Researcher: The target is ThiS, a sulfur carrier protein from Eubacteriales, and the site mixes acidic side chains, hydrophobic ones and a glycine-rich tail. How does one nanobody surface accommodate all three?

The target sequence is: MKINGVQKTYADNISVSELLKQEGYLREQVAVELNEEIVSKDAYDTSLLKDSDVVEVVSFMGGGSR

The starting nanobody is: DVQLQESGGGLVQAGGSLRLSCAASGSITSFDRIGWWRQAPGKEREFVARIKDNVRTLLADSVKGRFTISIDSAENTLALQMNRLKPEDTAVYYCFAVEGGDYWGQGTQVTVSS

The predicted pose of the binder on its target:
């Protein structure tokens, strides 16, 4: 799957919540687009991902490392 | 480093209109995504609108038909035209931009009175 323009490999059917955890994001500090649609925080645990998905994450608390 | 500064907030009666602007220190057309989020008191930040690749717009369902997002390249600003405002649109509106990293403005207050 592509995350912020970077191709990465995760198991099929991981949740958005699990993706954020493995990528090191705090779910309360981000916004997530899945295939150009906003994923509400209510749906992070139930929105499942596949290899063809495009995920965009915007962090409210900072720009990149440091 | 990218600096973002919002302007145009204020107090407006329900049914009224406001136009927000976000000025960027770099070229407004150089970002992968640029847009707006808002945060009402005691609530989490809520997506409002963004432009991807300078052409592809996305608006939240709650603002579709009322808000318009655009880039003014002559002024080097991102604009959010807000029409038919409702009291539930009351929030601090934050400009954001993505280019390798995430950048946020300080926010501008929009208050809609009935």
């Amino acid at each position: 799957m592509k995350i912020n323009g970077v191709q990465k490999t995760y198991a099929d059917n991981i949740s958005v919540s699990e993706l954020l955890k493995q990528e090191g994001y705090l779910r309360e500090q981000v916004a997530v687009e899945l295939n150009e649609e906003i994923v509400s925080k209510d749906a992070y645990d139930t929105s499942l991902l596949k290899d063809s998905d495009v995920v965009e994450v915007v962090s409210f608390m900072g720009g990149g490392s440091r | 480093d990218v600096q973002l500064q919002e302007s145009g907030g204020g107090l407006v009666q329900a049914g009224g209109s406001l136009r927000l602007s976000c000025a960027a220190s770099g070229s407004i057309t150089s970002f992968d995504r640029i847009g707006w989020w808002r945060q009402a008191p005691g609530k989490e930040r809520e997506f409002v609108a963004r432009i991807k690749d300078n052409v592809r717009t996305l608006l939240a369902d709650s603002v579709k038909g009322r808000f318009t997002i655009s880039i003014d390249s002559a002024e080097n600003t991102l604009a959010l035209q807000m029409n038919r405002l409702k009291p539930e649109d009351t929030a601090v509106y934050y400009c954001f931009a993505v280019e390798g990293g995430d950048y946020w403005g300080q926010g501008t207050q929009v208050t809609v009175s009935s």

Modeller: The structures and affinity changes here are computed, so they are plausible estimates and not measurements. Numbering runs sequentially along each chain, without an antibody scheme. At the start, binder Arg33, Arg50, Lys52 and Arg56 form salt bridges with the target's glutamates, while binder Trp104 lies against target Val58, Ser59 and Phe60. Each trial is compared with the running best.

Researcher: What does Asp32Tyr do in the binder's CDR1?

Modeller: It is expected to enhance affinity, and becomes the running best. The aspartate has no lasting contact, whereas tyrosine rests against target Asn4, Gly5 and Glu56 and hydrogen-bonds to that glutamate. The benefit probably combines added contact with the removal of a negative charge near an acidic residue.

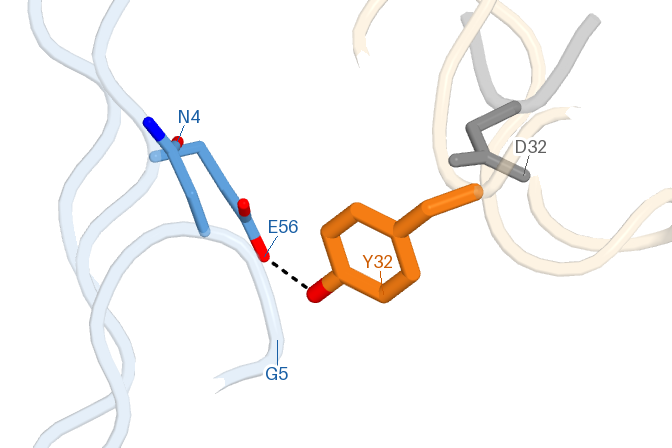
Asp32Tyr beside target Asn4, Gly5 and Glu56, with the old side chain gray, the new one orange and target residues blue. Each close-up shows one of several predicted models, with close polar atoms joined by dashes; only those that persist from model to model count as bonds in the text.

Researcher: What about Phe96Met, Val98Leu and Asp102Thr, all in CDR3?

Modeller: Predicted affinity is about unchanged, so none is kept. Met96 meets target Val58 more fully than phenylalanine does, Leu98 shifts from that valine to target Asn4 and Glu56, and Thr102 preserves a hydrogen bond to the target's Ser59 backbone. However, binder Arg33 gives up its hydrogen bonds to target Asn4 and Val57 while gaining a salt bridge to target Glu33. Gains and losses may cancel.

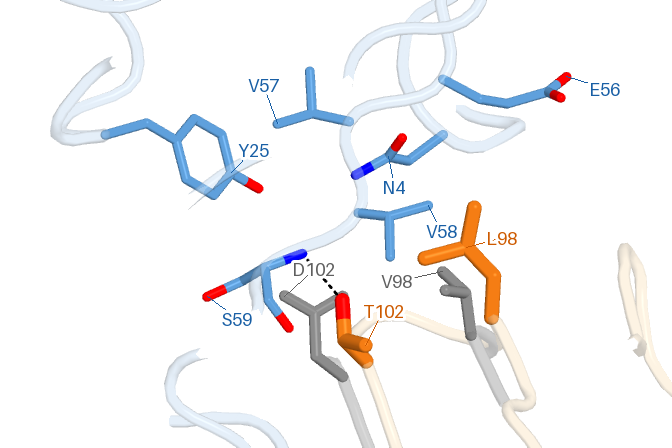
Asp102Thr and Val98Leu with target Asn4, Glu56, Val58 and Ser59.

Researcher: How do Tyr32Asp, Asn54Gly and Asp102Asn fare together?

Modeller: They are expected to reduce affinity. No reliable binding arrangement emerges, so the new contacts are unknown. Losing the tyrosine and restoring an acid near target Glu56 is a plausible cause, but the other mutations could contribute, even though Asn54 in CDR2 has no regular contact to lose.

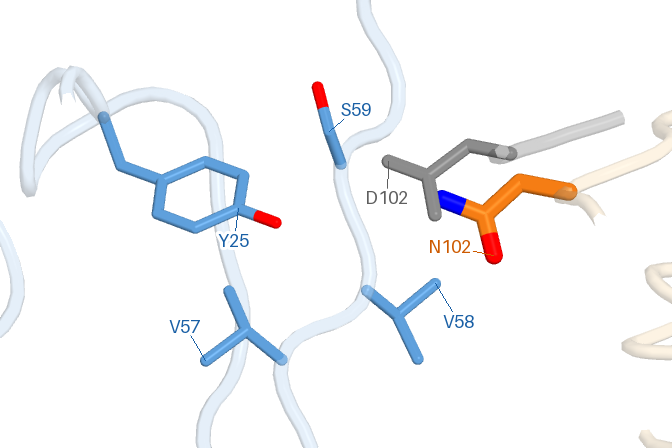
Asp102Asn near target Val57, Val58 and Ser59.

Researcher: And Tyr32Leu with Arg56Tyr and Asp102Gly?

Modeller: That set is expected to reduce affinity greatly, and the binder's placement becomes uncertain. Leucine cannot reproduce the tyrosine's hydrogen bond, Tyr56 lacks the charge that pairs with target Glu36, and glycine leaves no side chain against target Val58. Their shares of the damage cannot be separated.

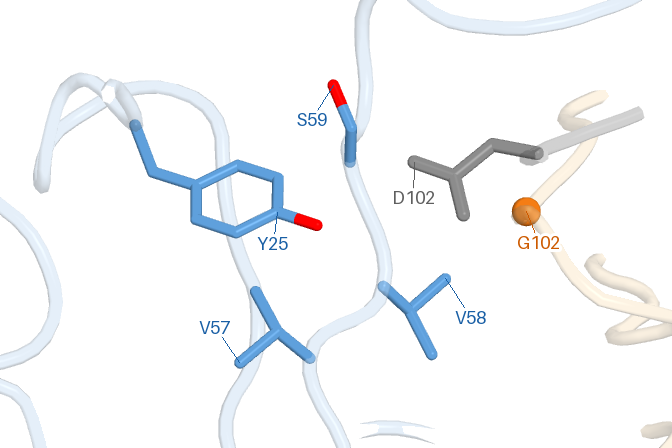
Asp102Gly near target Val57, Val58 and Ser59.

Researcher: What happens with Asp102Thr alone?

Modeller: Affinity is expected to stay much the same, and the running best stands. Threonine keeps the contact with target Val58 and the bond to the target's Ser59 backbone, and also nestles against that serine. Nearby contacts are traded, with binder Trp37 reaching target Val58 as binder Val98 leaves it. A negative charge seems unnecessary at 102 in this setting.

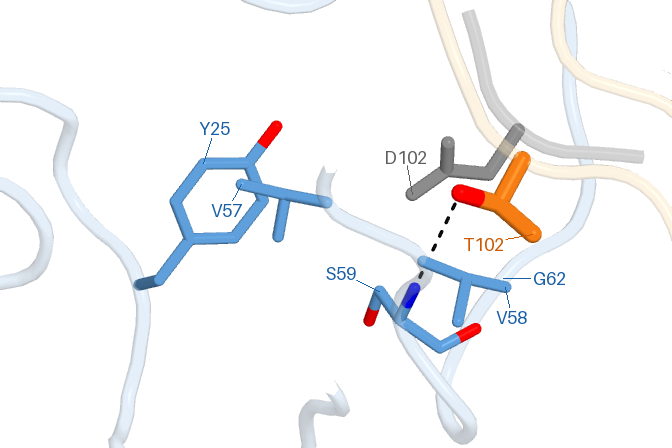
Asp102Thr beside target Val57, Val58, Ser59 and Gly62.

Researcher: What of Tyr32Asn, Asp53Asn and Asp102Ser?

Modeller: No appreciable change in affinity is expected, and they are not adopted. Asn32 only grazes target Glu56, and position 53 stays out of contact. Ser102 retains the bond to target Ser59 and adds a backbone hydrogen bond with target Gly63. So tyrosine is dispensable in this combination, perhaps because asparagine is uncharged and the other mutations compensate.

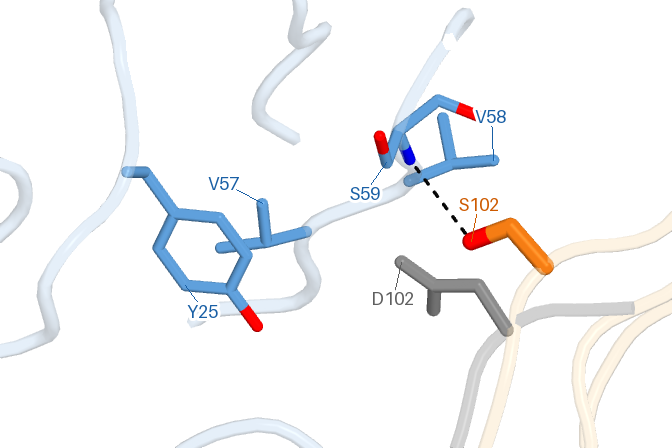
Asp102Ser beside target Val57, Val58 and Ser59.

Researcher: How does the single mutation Arg33Asn turn out?

Modeller: It is expected to reduce affinity. This CDR1 arginine forms a salt bridge with target Glu56, lies along it, and hydrogen-bonds to target Asn4 and the Val57 backbone. With asparagine, no dependable complex is predicted. A short, neutral side chain presumably lacks both the reach and the charge for that job.

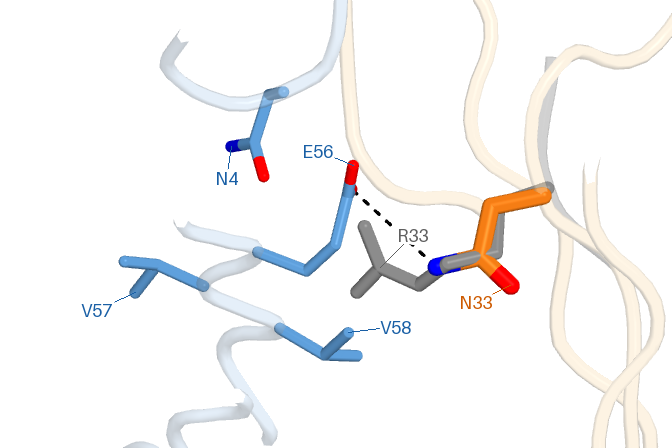
Arg33Asn with target Asn4, Glu56 and Val57.

Researcher: And Arg50Ser, in CDR2?

Modeller: This too is expected to reduce affinity. Arg50 bridges target Glu33 and Glu36, and the serine variant has no well-defined position on the target. The likely reason is that a small hydroxyl group cannot offset neighbouring carboxylates as arginine does.

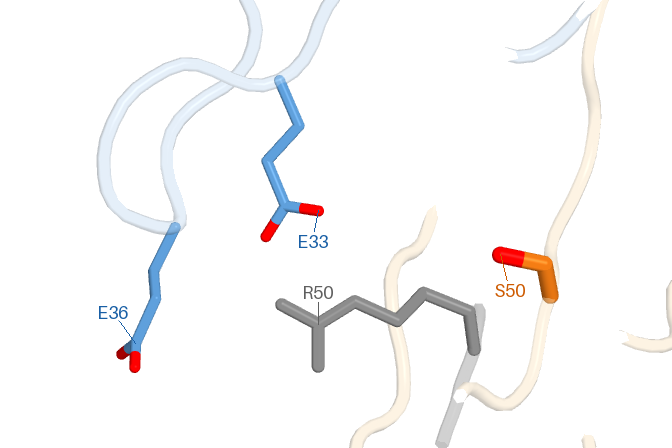
Arg50Ser with target Glu33 and Glu36.

Researcher: Suppose Tyr32Glu, Arg33Lys and Asp102Tyr come together?

Modeller: The combination is expected to reduce affinity, with no trustworthy geometry to inspect. Glu32 would bring an acid near target Glu56, lysine keeps arginine's charge but offers less hydrogen bonding, and Tyr102 may crowd the target's strand. Any of these could matter, so lysine itself remains unjudged.

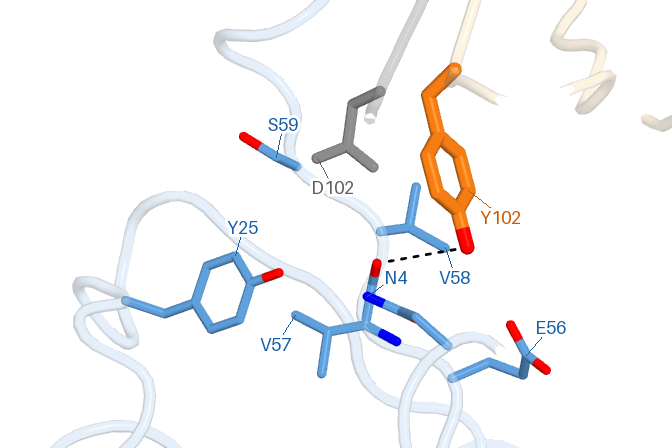
Asp102Tyr near target Tyr25, Val57, Val58 and Ser59.

Researcher: What about Phe96Met and Val98Leu with Glu99Ser?

Modeller: These are expected to enhance affinity, and all three join the running best. Met96, like phenylalanine, only brushes target Val58. Leu98 moves to target Asn4, and binder Trp37 gains contact with the valine, although binder Lys52 loses its bridge to target Glu36. Position 99 has no persistent contact either way, so the contacts explain little. Shedding a negative charge may help against an acidic site, but Glu99Ser is not tested alone.

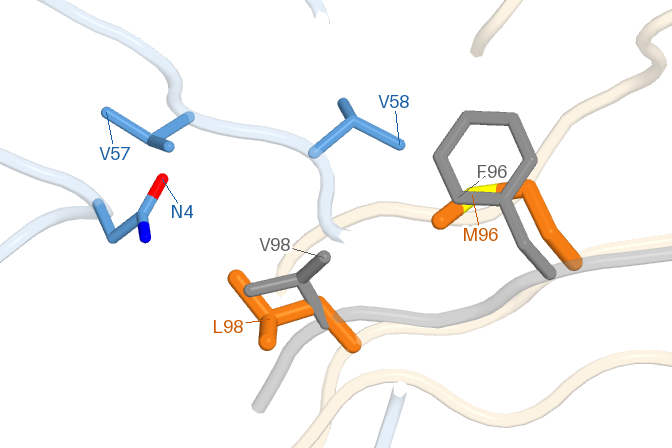
Val98Leu and Phe96Met with target Asn4, Val57 and Val58.

Researcher: How do Tyr32Leu, Asp102Leu and Tyr103Leu compare with that?

Modeller: They are expected to reduce affinity sharply, leaving no credible arrangement. In the running best, Tyr32 hydrogen-bonds to target Gly5 and Glu56, Asp102 bonds to the backbone of target Ser59, Gly63 and Gly64, and Tyr103 leans on that last glycine. Leucine side chains cannot form hydrogen bonds and may suit these polar surroundings poorly.

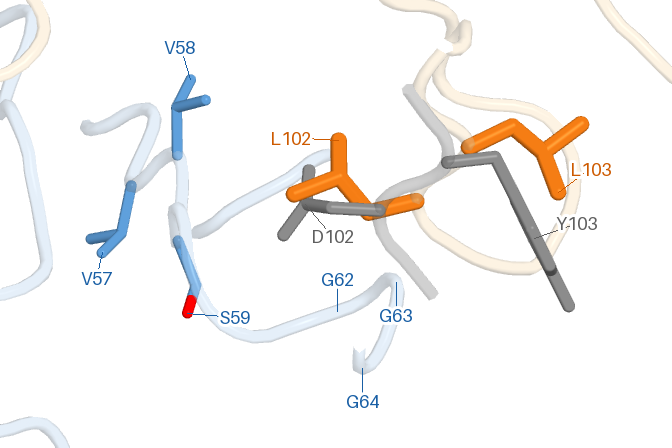
Asp102Leu and Tyr103Leu near target Ser59, Gly62, Gly63 and Gly64.

Researcher: What does Asp102Thr alone do in this background?

Modeller: Here it is expected to reduce affinity. Threonine makes only glancing contact with target Val57 and Ser59, and the aspartate's backbone bonds are gone. Binder Arg33 also loses its hydrogen bonds to target Asn4 and Val57, and added salt bridges apparently do not compensate. The same mutation was neutral earlier, which suggests that its effect depends on how the surrounding loop sits.

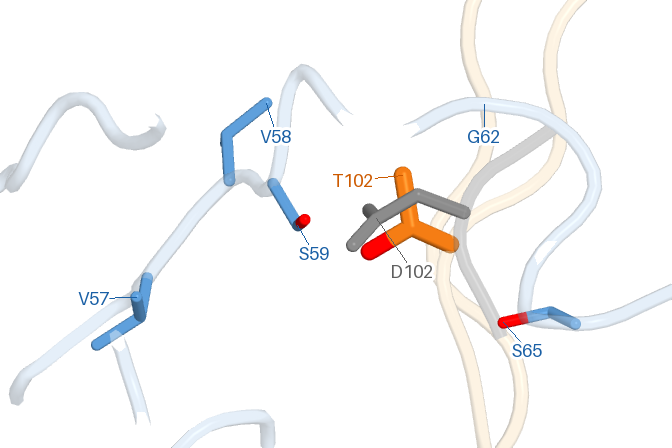
Asp102Thr beside target Val57, Val58, Ser59 and Gly62.

Researcher: And Tyr32Arg, Arg33Tyr and Arg50Val?

Modeller: Together they are expected to reduce affinity severely, and the complex cannot be placed with confidence. They replace the tyrosine and both arginines that engage target Glu33, Glu36 and Glu56. A new arginine at 32 does not rescue the design, suggesting that the location of a positive charge matters.

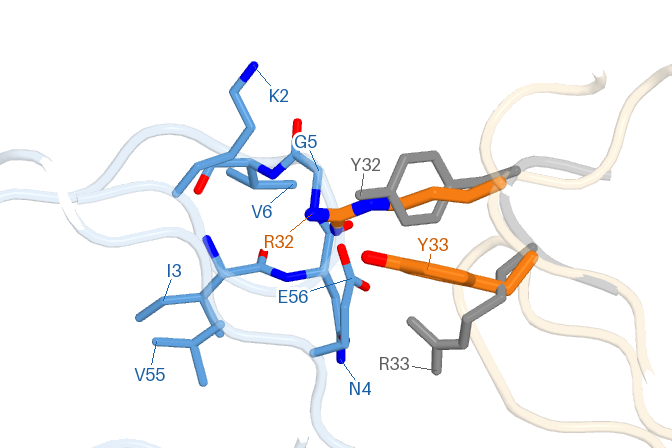
Arg33Tyr and Tyr32Arg, overlaid on the earlier design's pose, near target Asn4, Gly5 and Glu56.

Researcher: What does Tyr32Asp do by itself?

Modeller: It is expected to reduce affinity greatly, with no convincing pose. It removes the ring that covers target Asn4 and Gly5, along with the tyrosine's hydrogen bonds. Since neutral asparagine was tolerated in an earlier combination, repulsion from target Glu56 probably adds to the cost.

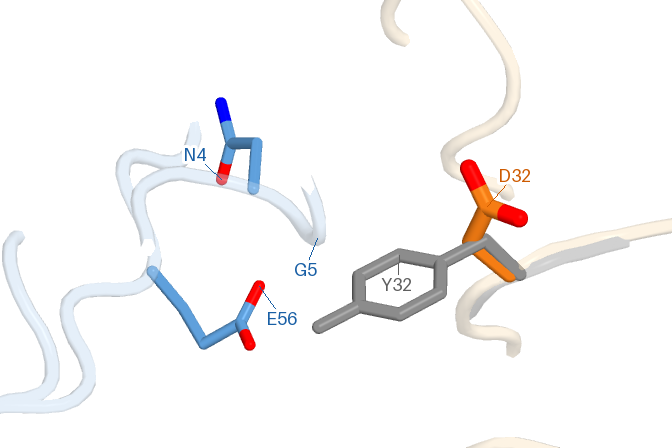
Tyr32Asp, overlaid on the earlier design's pose, with target Asn4, Gly5 and Glu56.

Researcher: What about Arg56Lys in CDR2?

Modeller: Expected affinity is essentially unaltered, so arginine stays. Lysine does not maintain the salt bridge with target Glu36. That bridge may be expendable because binder Arg50 also pairs with this glutamate in the running best, or because retaining the positive charge is enough.

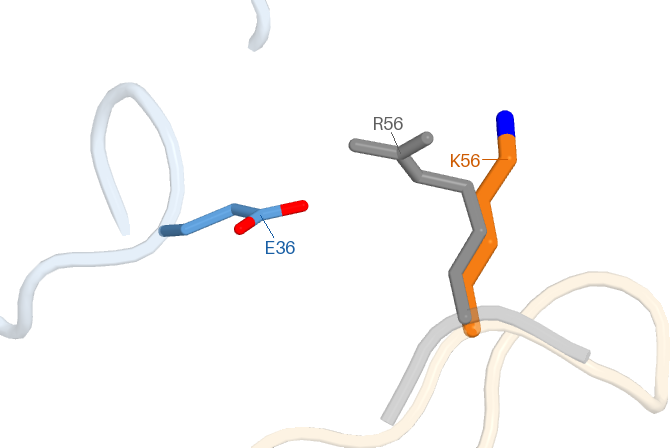
Arg56Lys with target Glu36.

Researcher: How about Lys52Tyr, Asp102Gly and Tyr103Gln?

Modeller: That trio is expected to reduce affinity substantially, and its docking is unresolved. Tyr52 cannot replace the lysine's salt bridge to target Glu56, Gly102 may loosen the loop beside target Ser59, and Gln103 removes the ring against target Gly64. No single mutation can be blamed.

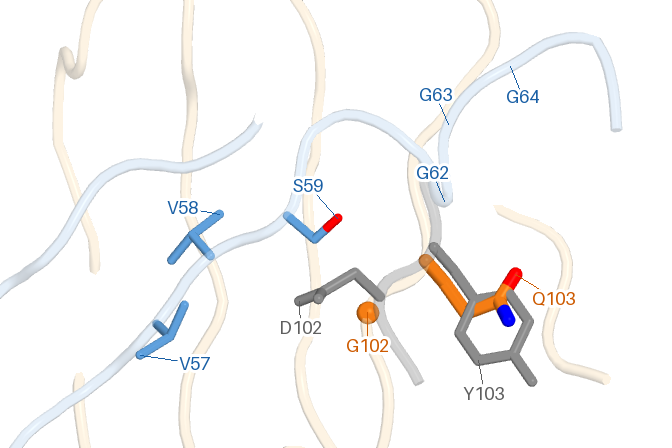
Asp102Gly and Tyr103Gln near target Ser59, Gly62, Gly63 and Gly64.

Researcher: And Phe31Ile, Leu58Trp and Asp102Thr?

Modeller: They are expected to enhance affinity greatly, and all are carried forward. Thr102 now hydrogen-bonds to the backbone of target Val57 and Ser59 and fits against target Val58. Binder Arg33 trades hydrogen bonds for a bridge to target Glu33, Lys52 regains target Glu36, and Leu98 reaches target Glu56. Yet position 31 in CDR1 has no stable contact, and Trp58 in CDR2 loses leucine's contacts with target Glu33 and Glu36. Since threonine alone was unfavourable, its companions may act indirectly, in a way the contacts do not reveal.

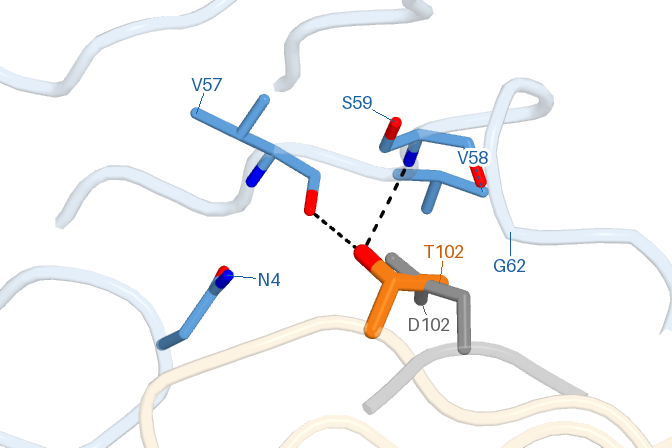
Asp102Thr beside target Val57, Val58 and Ser59.

Researcher: Which design comes out best overall?

Modeller: This last one, which has a confidently modelled interface and is expected to bind much more tightly than the start. It carries Phe31Ile, Asp32Tyr, Leu58Trp, Phe96Met, Val98Leu, Glu99Ser and Asp102Thr.

Its sequence is: DVQLQESGGGLVQAGGSLRLSCAASGSITSIYRIGWWRQAPGKEREFVARIKDNVRTWLADSVKGRFTISIDSAENTLALQMNRLKPEDTAVYYCMALSGGTYWGQGTQVTVSS

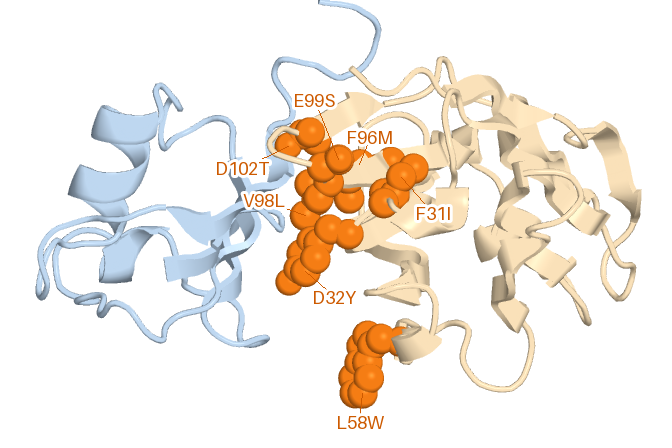
The whole final complex, with the target pale blue, the binder pale orange and side chains that differ from the start as orange spheres.

Researcher: What, then, does this target want from a binder?

Modeller: The predictions favor long, positive side chains facing target Glu33, Glu36 and Glu56. Binder Arg33 and Lys52 supply these, and position 56 accepts arginine or lysine. Arg50 is worth keeping given the earlier serine result, although it has no steady contact in the final model. At binder position 32, they favor tyrosine, which covers target Asn4 and Gly5 and bonds to Glu56.

Around target Val58 and Phe60, they favor nonpolar surface from binder Trp37, Met96, Leu98 and Trp104. Position 102 suits a small polar residue beside the target's Ser59 backbone, with threonine's value depending on the rest of the design. They disfavor an acid at 32 and short, neutral replacements for Arg33 or Arg50. Glycine or bulky residues at 102 also warrant caution, though these appear only alongside other mutations.